# Changing a minibinder against a Gemella DUF302 protein

The target is a DUF302 domain-containing protein from Gemella.

Target sequence: MEKYLINDEFVNVKSRIEEYLEKNNIHQFLNINQGEYAKNVDLELEDIQYVIFGNPKVGTLLMQDDLYLSFNLPLKLLLIKREDKTEVLYEKPTSWLKEDHSDRIKEILPKMDNLYLDIIKHLEA

Starting binder sequence: SNEFGSDMTPEELDRAHIAEFELLARAIVEGRKRGFSEGELQILRSNLEIFAAGAFKEMSPEAVEEAKRRVAAILAQ

Structure prediction before any mutation:
Amino acid sequence: MEKYLINDEFVNVKSRIEEYLEKNNIHQFLNINQGEYAKNVDLELEDIQYVIFGNPKVGTLLMQDDLYLSFNLPLKLLLIKREDKTEVLYEKPTSWLKEDHSDRIKEILPKMDNLYLDIIKHLEA
Amino acid sequence: SNEFGSDMTPEELDRAHIAEFELLARAIVEGRKRGFSEGELQILRSNLEIFAAGAFKEMSPEAVEEAKRRVAAILAQ
Repeated sequence: MEKYLINDEFVNVKSRIEEYLEKNNIHQFLNINQGEYAKNVDLELEDIQYVIFGNPKVGTLLMQDDLYLSFNLPLKLLLIKREDKTEVLYEKPTSWLKEDHSDRIKEILPKMDNLYLDIIKHLEA
Repeated sequence: SNEFGSDMTPEELDRAHIAEFELLARAIVEGRKRGFSEGELQILRSNLEIFAAGAFKEMSPEAVEEAKRRVAAILAQ
């Protein structure tokens, strides 16, 4: 699990990620705010949100070669509100690699690692 | 990078979503055959639901109905 503390407010970090994905034509699937859900059932939780994204063509190529990458896809960022800062967490895609994976999976997963790092670099700028 | 974004037409995007739906549904069917626990199968179903919640908003109504038909047919196997 990769973790970064971003020196920016939760709402701003969320918007900056969504804008980055849109500018790069990366599809967003779902946006879940678990902190808001907890309030709806009379529970208290810090604002926690998934940003779920990917490219269905890339996801298809991966799952064609290893169907059980369906456990790990689509790609996710977890955002946790920490006062005036934001924690950003993700699972490193190359941690899913197996020795018997296809050359295609071995090429794609490191590029997905770099996508996450590019997003983090954008948020830290 | 550009590799994770693309300038797909709406029709091309619909087809890519449908293909991914089929693979997610196949993962559930194959997981049952391999003896996955009900907990593991529910994770796969939840991933399919997460994918659908995002994709259906951006697909044509015809493509949504086609995706639903294909998923139902696969899950019935």

Every structure here, and every gain, loss or tie in binding, is computed rather than measured.

1. Binder loop residue F4 rests against target I26, V58, K111, M112 and L115, and its backbone hydrogen-bonds to N55. Binder L23, in helix 1, meets target T60, M63 and L67. What happens to binding in the F4I+L23F variant? Result: It likely drops sharply. No reliable bound arrangement emerges, and neither change can be blamed separately.

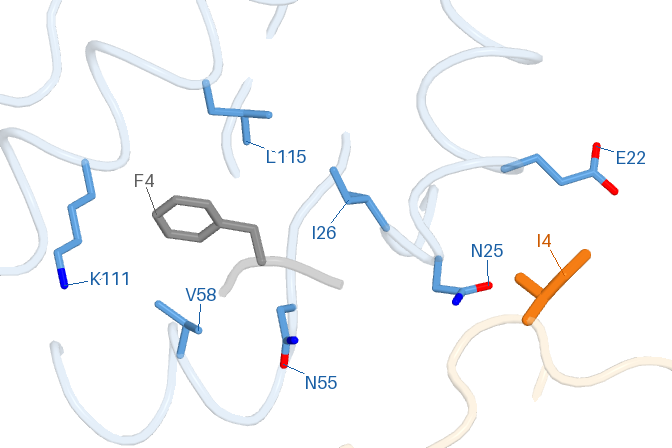
F4I overlaid on the parent's pose near target I26, V58, K111 and L115, with the old side chain gray, the new one orange and target residues blue. Throughout, dashed lines are the polar contacts of just the one model drawn; a bond that most other predictions lack is treated as absent in the text.

2. Binder E30, in helix 1, lies against target L67. Does E30R improve affinity? Result: No, predicted affinity falls steeply. The change reverses a charge, but without a dependable model of the complex, the cause stays unclear.

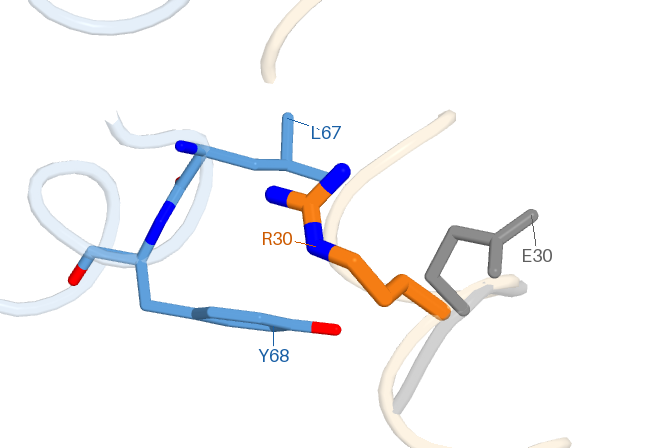
E30R overlaid on the parent's pose, beside target L67 and Y68.

3. F4G removes the binder ring that sits among target I26, V58, K111, M112 and L115. Does it damage the interface? Result: Yes, binding likely suffers greatly, and the binder cannot be placed with confidence. Glycine probably leaves this largely hydrophobic patch uncovered while loosening the loop.

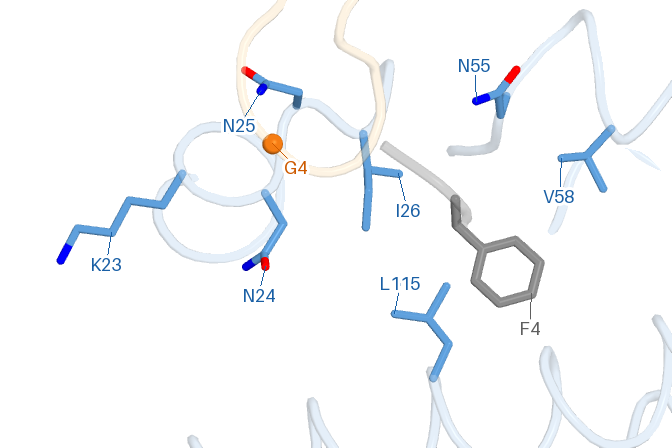
F4G overlaid on the parent's pose, near target I26, N55, V58 and L115.

4. Binder A53, in helix 2, only grazes target F29 and L30. Is A53W at least as good as the parent sequence? Result: No, it is predicted to fall far short. No convincing complex forms in the model, perhaps because tryptophan needs more room than this site offers.

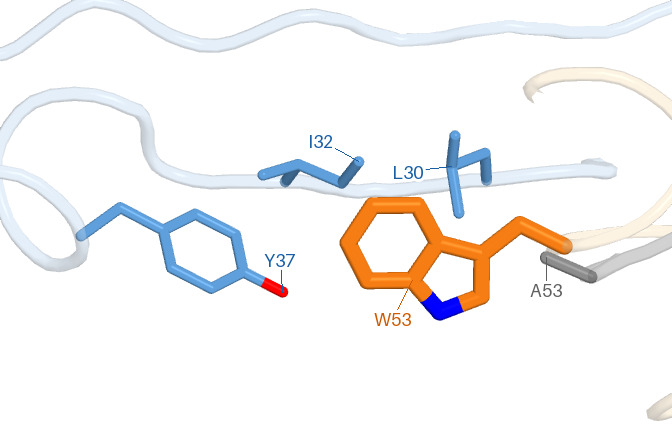
A53W with target L30, I32 and Y37.

5. In binder helix 2, I43 touches target F71, while L44 touches target S70 and F71. Is I43M+L44S one to keep, cut or shrug at? Result: Cut; predicted binding is far worse, and the binder's placement is uncertain. Losing hydrophobic cover on target F71 could be responsible, though the two changes are not separated.

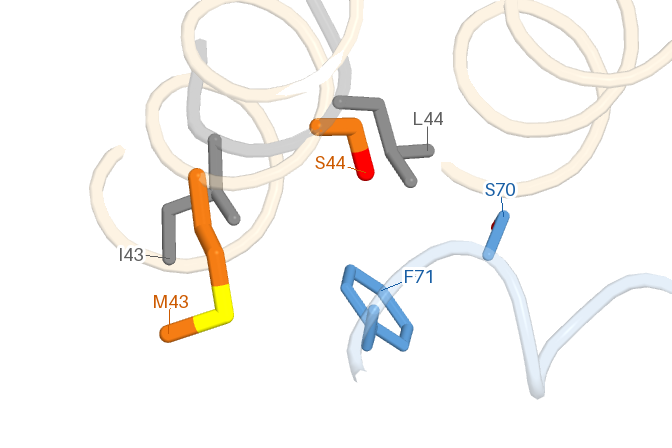
I43M+L44S with target S70 and F71.

6. Binder loop residue S6 makes only glancing contact with target N25 and N55. Is S6D predicted to improve on the parent sequence? Result: Yes, by a large margin, and it becomes the parent. D6 hydrogen-bonds to target H27 and N55, rests against H27, and forms a backbone-to-backbone hydrogen bond with N25. Binder L13 shifts from target P56 to H27, which binder H17 no longer touches. Aspartate is a good hydrogen-bond acceptor and probably anchors the loop to this polar patch.

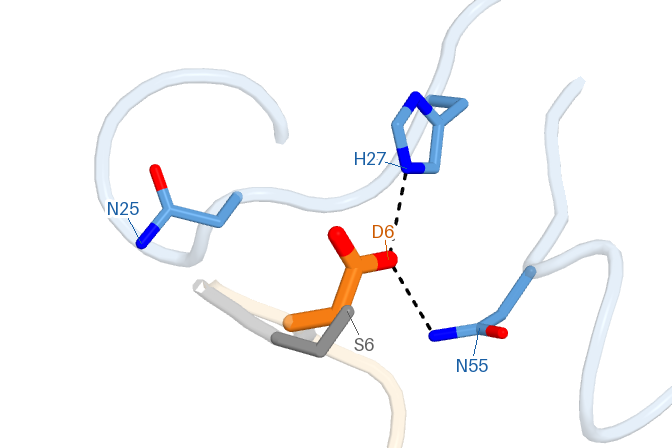
S6D with target N25, H27 and N55.

7. In binder helix 1, A27 sits against target L67, and G31 just brushes target Y68. What happens to binding with A27L+G31E? Result: It likely goes far down, with no trustworthy bound structure. Larger side chains may crowd this end of the helix, but either change could be responsible.

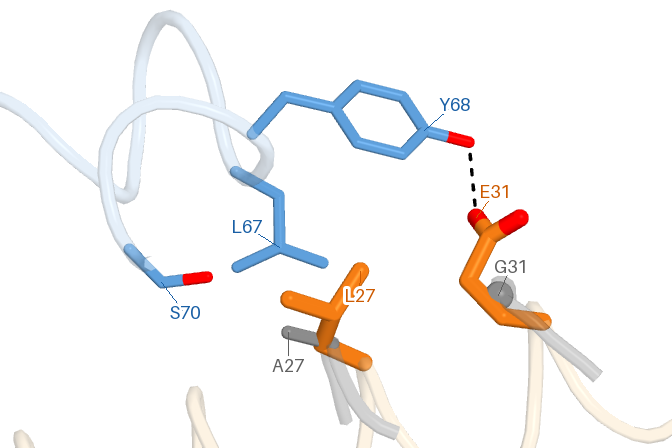
A27L+G31E with target L67, Y68 and S70.

8. Binder H17, in helix 1, now contacts target P56. Does H17M improve affinity? Result: Yes, predicted affinity improves, and the change joins S6D in the parent sequence. M17 reaches both target H27 and P56, although binder E20 loses touch with P56. A flexible, nonpolar methionine may fit against these two rings better than histidine does.

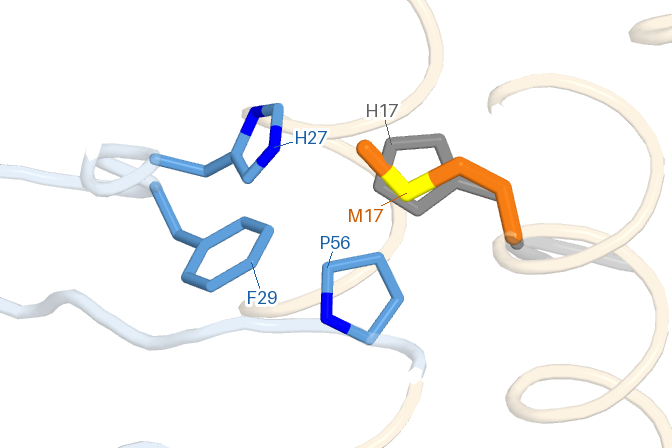
H17M with target H27, F29 and P56.

9. In binder helix 2, E40 lies against target F71, and F51 against target F29. Does E40N+F51I damage the interface? Result: Yes, binding likely suffers badly. Both positions keep their partners, and I51 adds target P74. However, binder D6 loses its hydrogen bonds to target N25 and H27, and binder N47 loses its bond to the target F71 backbone. These losses may outweigh the gain, but this variant alone cannot assign them to either change.

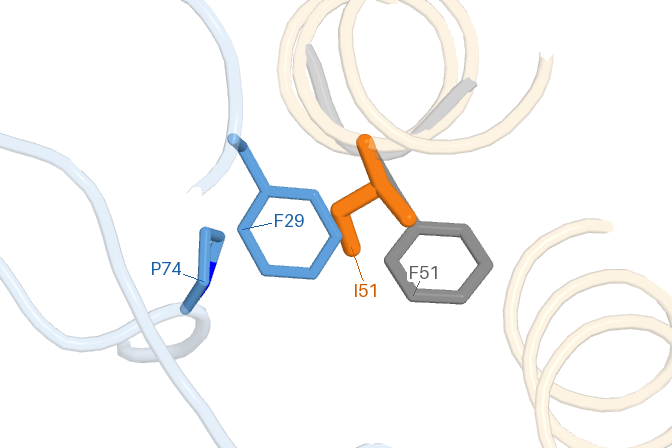
F51I with target F29 and P74.

10. F51I alone replaces the binder ring touching target F29 and leaves binder E40 in place. Does this variant at least match the parent sequence? Result: No, it is predicted to fall far below it. I51 again meets target F29 and P74, and binder L13 and E20 regain target P56, but binder D6 loses the same two hydrogen bonds. F51I is thus enough for a large loss, possibly because the aromatic pairing seats the binder so that its distant loop can engage.

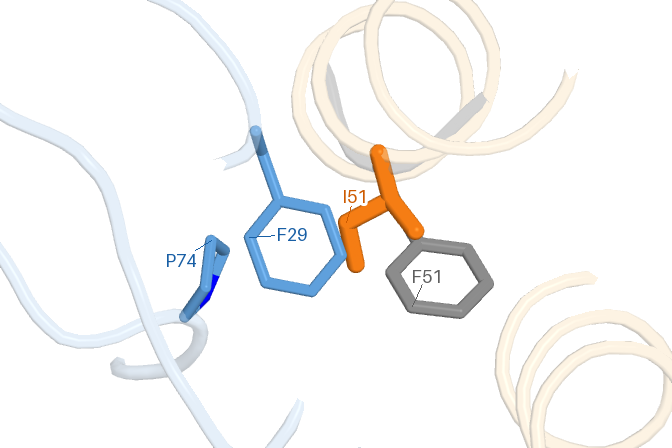
F51I alone, with target F29 and P74.

11. Binder E20, in helix 1, touches target M63. What is the call on E20I: keep, cut or indifferent? Result: Cut; computed binding worsens greatly. I20 touches target P56, G59, T60 and M63, binder M8 reaches target P56, and binder R34 hydrogen-bonds to target Y68. Meanwhile, binder N47 loses a hydrogen bond to the target L73 backbone, and binder E58 no longer rests against target H27. The branched side chain may shift the binder, though the contacts do not clearly explain so large a drop.

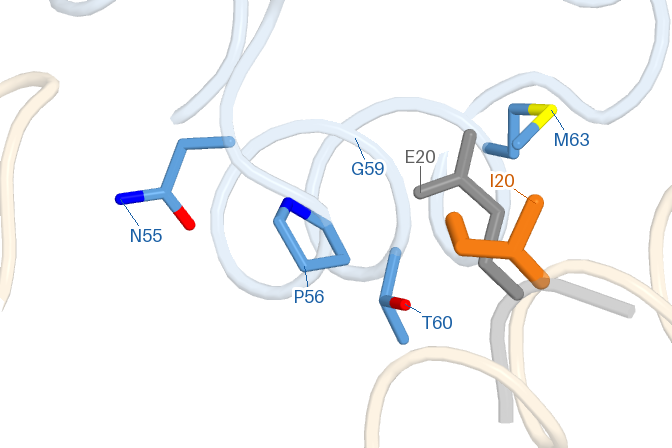
E20I with target P56, G59, T60 and M63.

12. Binder L24, in helix 1, meets target M63 and S70, while binder I43, in helix 2, meets target F71. Is L24M+I43R predicted to be an improvement? Result: Yes, and both changes enter the parent sequence. M24 keeps only target M63. R43 still lies against target F71 and adds a hydrogen bond to its backbone, while binder R26 gains target L67. Arginine's long stem and polar tip may suit this site, but neither change can be credited alone.

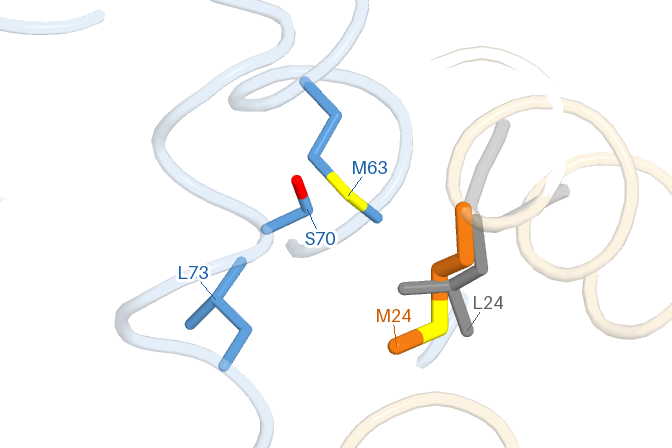
L24M with target M63, S70 and L73.

13. Binder R26, in helix 1, now leans on target L67. What happens to binding with R26K? Result: It likely stays about level, so the parent keeps R26. K26 touches the same leucine, suggesting that either side chain's hydrocarbon stem will serve.

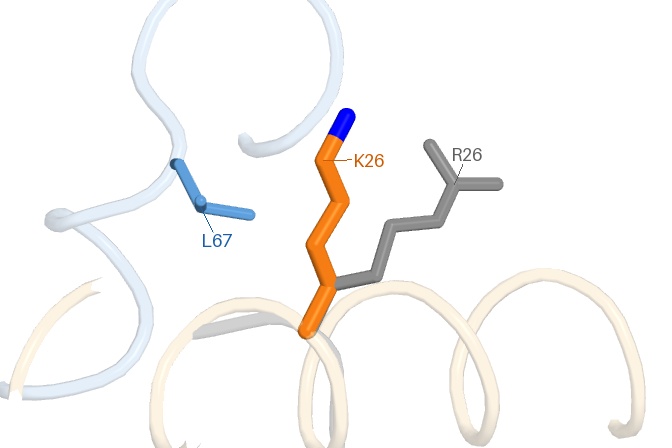
R26K with target L67.

14. Binder loop residue D6 hydrogen-bonds to target H27 and N55, rests against H27, and pairs backbones with N25. Does D6L improve affinity? Result: No, predicted affinity drops. L6 keeps the backbone pairing and touches target H27 and N55, but its side chain cannot hydrogen-bond. Target H27 also loses its contact with binder L13 and its bond to binder E58, and binder M17 loses a contact with target F29. New backbone hydrogen bonds, including those from binder G5 and G54, apparently do not compensate.

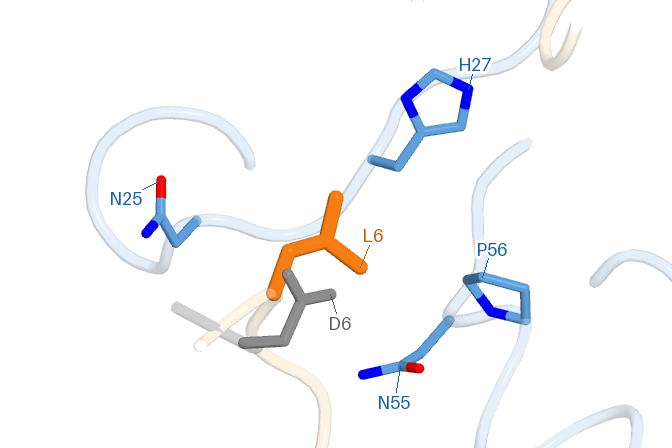
D6L with target N25, H27, N55 and P56.

15. In the current parent, binder F4 nestles against target V58, K111, M112 and L115, with its backbone bonded to N55. Does F4V harm the interface? Result: Yes, binding likely suffers. V4 keeps the backbone bond but otherwise touches only target I26 and L115, and binder D6 loses its hold on target N25 and H27. Valine is probably too short to fill the patch and steady the loop.

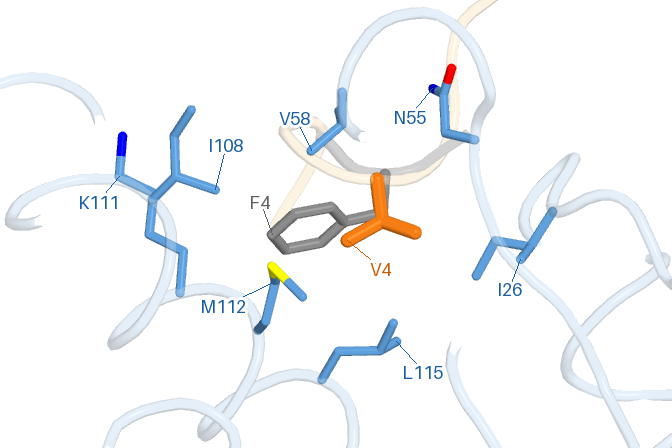
F4V with target I26, N55, V58, K111, M112 and L115.

16. Binder E40, in helix 2, touches target F71, and E40D shortens it while keeping its charge. Is this variant at least as good as the parent sequence? Result: Yes, it is predicted to roughly match it, and the parent keeps E40. D40 still reaches target F71, so the extra length seems unimportant.

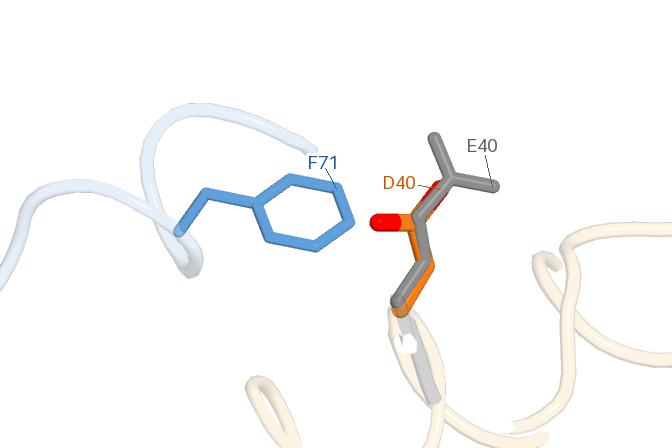
E40D with target F71.

The best design overall carries S6D+H17M+L24M+I43R and is predicted to bind far better than the start, with a confidently modelled interface.

Final binder sequence: SNEFGDDMTPEELDRAMIAEFELMARAIVEGRKRGFSEGELQRLRSNLEIFAAGAFKEMSPEAVEEAKRRVAAILAQ

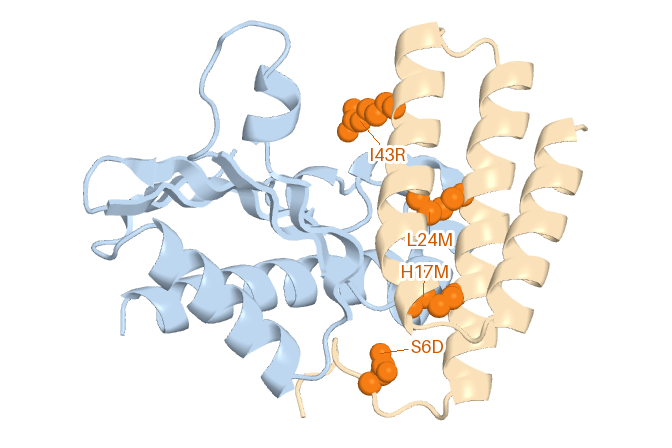
The whole final complex, with the target pale blue, the binder pale orange and the side chains that differ from the start as orange spheres.

For this target, the predictions favor a binder loop with two anchors: a large aromatic F4 on the patch around target V58, M112 and L115, and a hydrogen-bonding D6 beside target N25, H27 and N55.

Along the binder helices, they favor flexible, nonpolar M17 near target P56 and aromatic F51 against target F29. Binder M24 and R43 are favored as a pair, meeting target M63 and F71. Binder N47 and G54 also hydrogen-bond to the target backbone, though no variant tests them. Lysine at binder position 26 and aspartate at 40 are tolerated.

The predictions disfavor smaller residues in place of binder F4, isoleucine at 20 or 51, leucine at 6, arginine at 30 and tryptophan at 53, as well as the pairs A27L+G31E and I43M+L44S. Extra local contact can accompany weaker predicted binding when hydrogen bonds are lost elsewhere, so judge each change across the whole interface.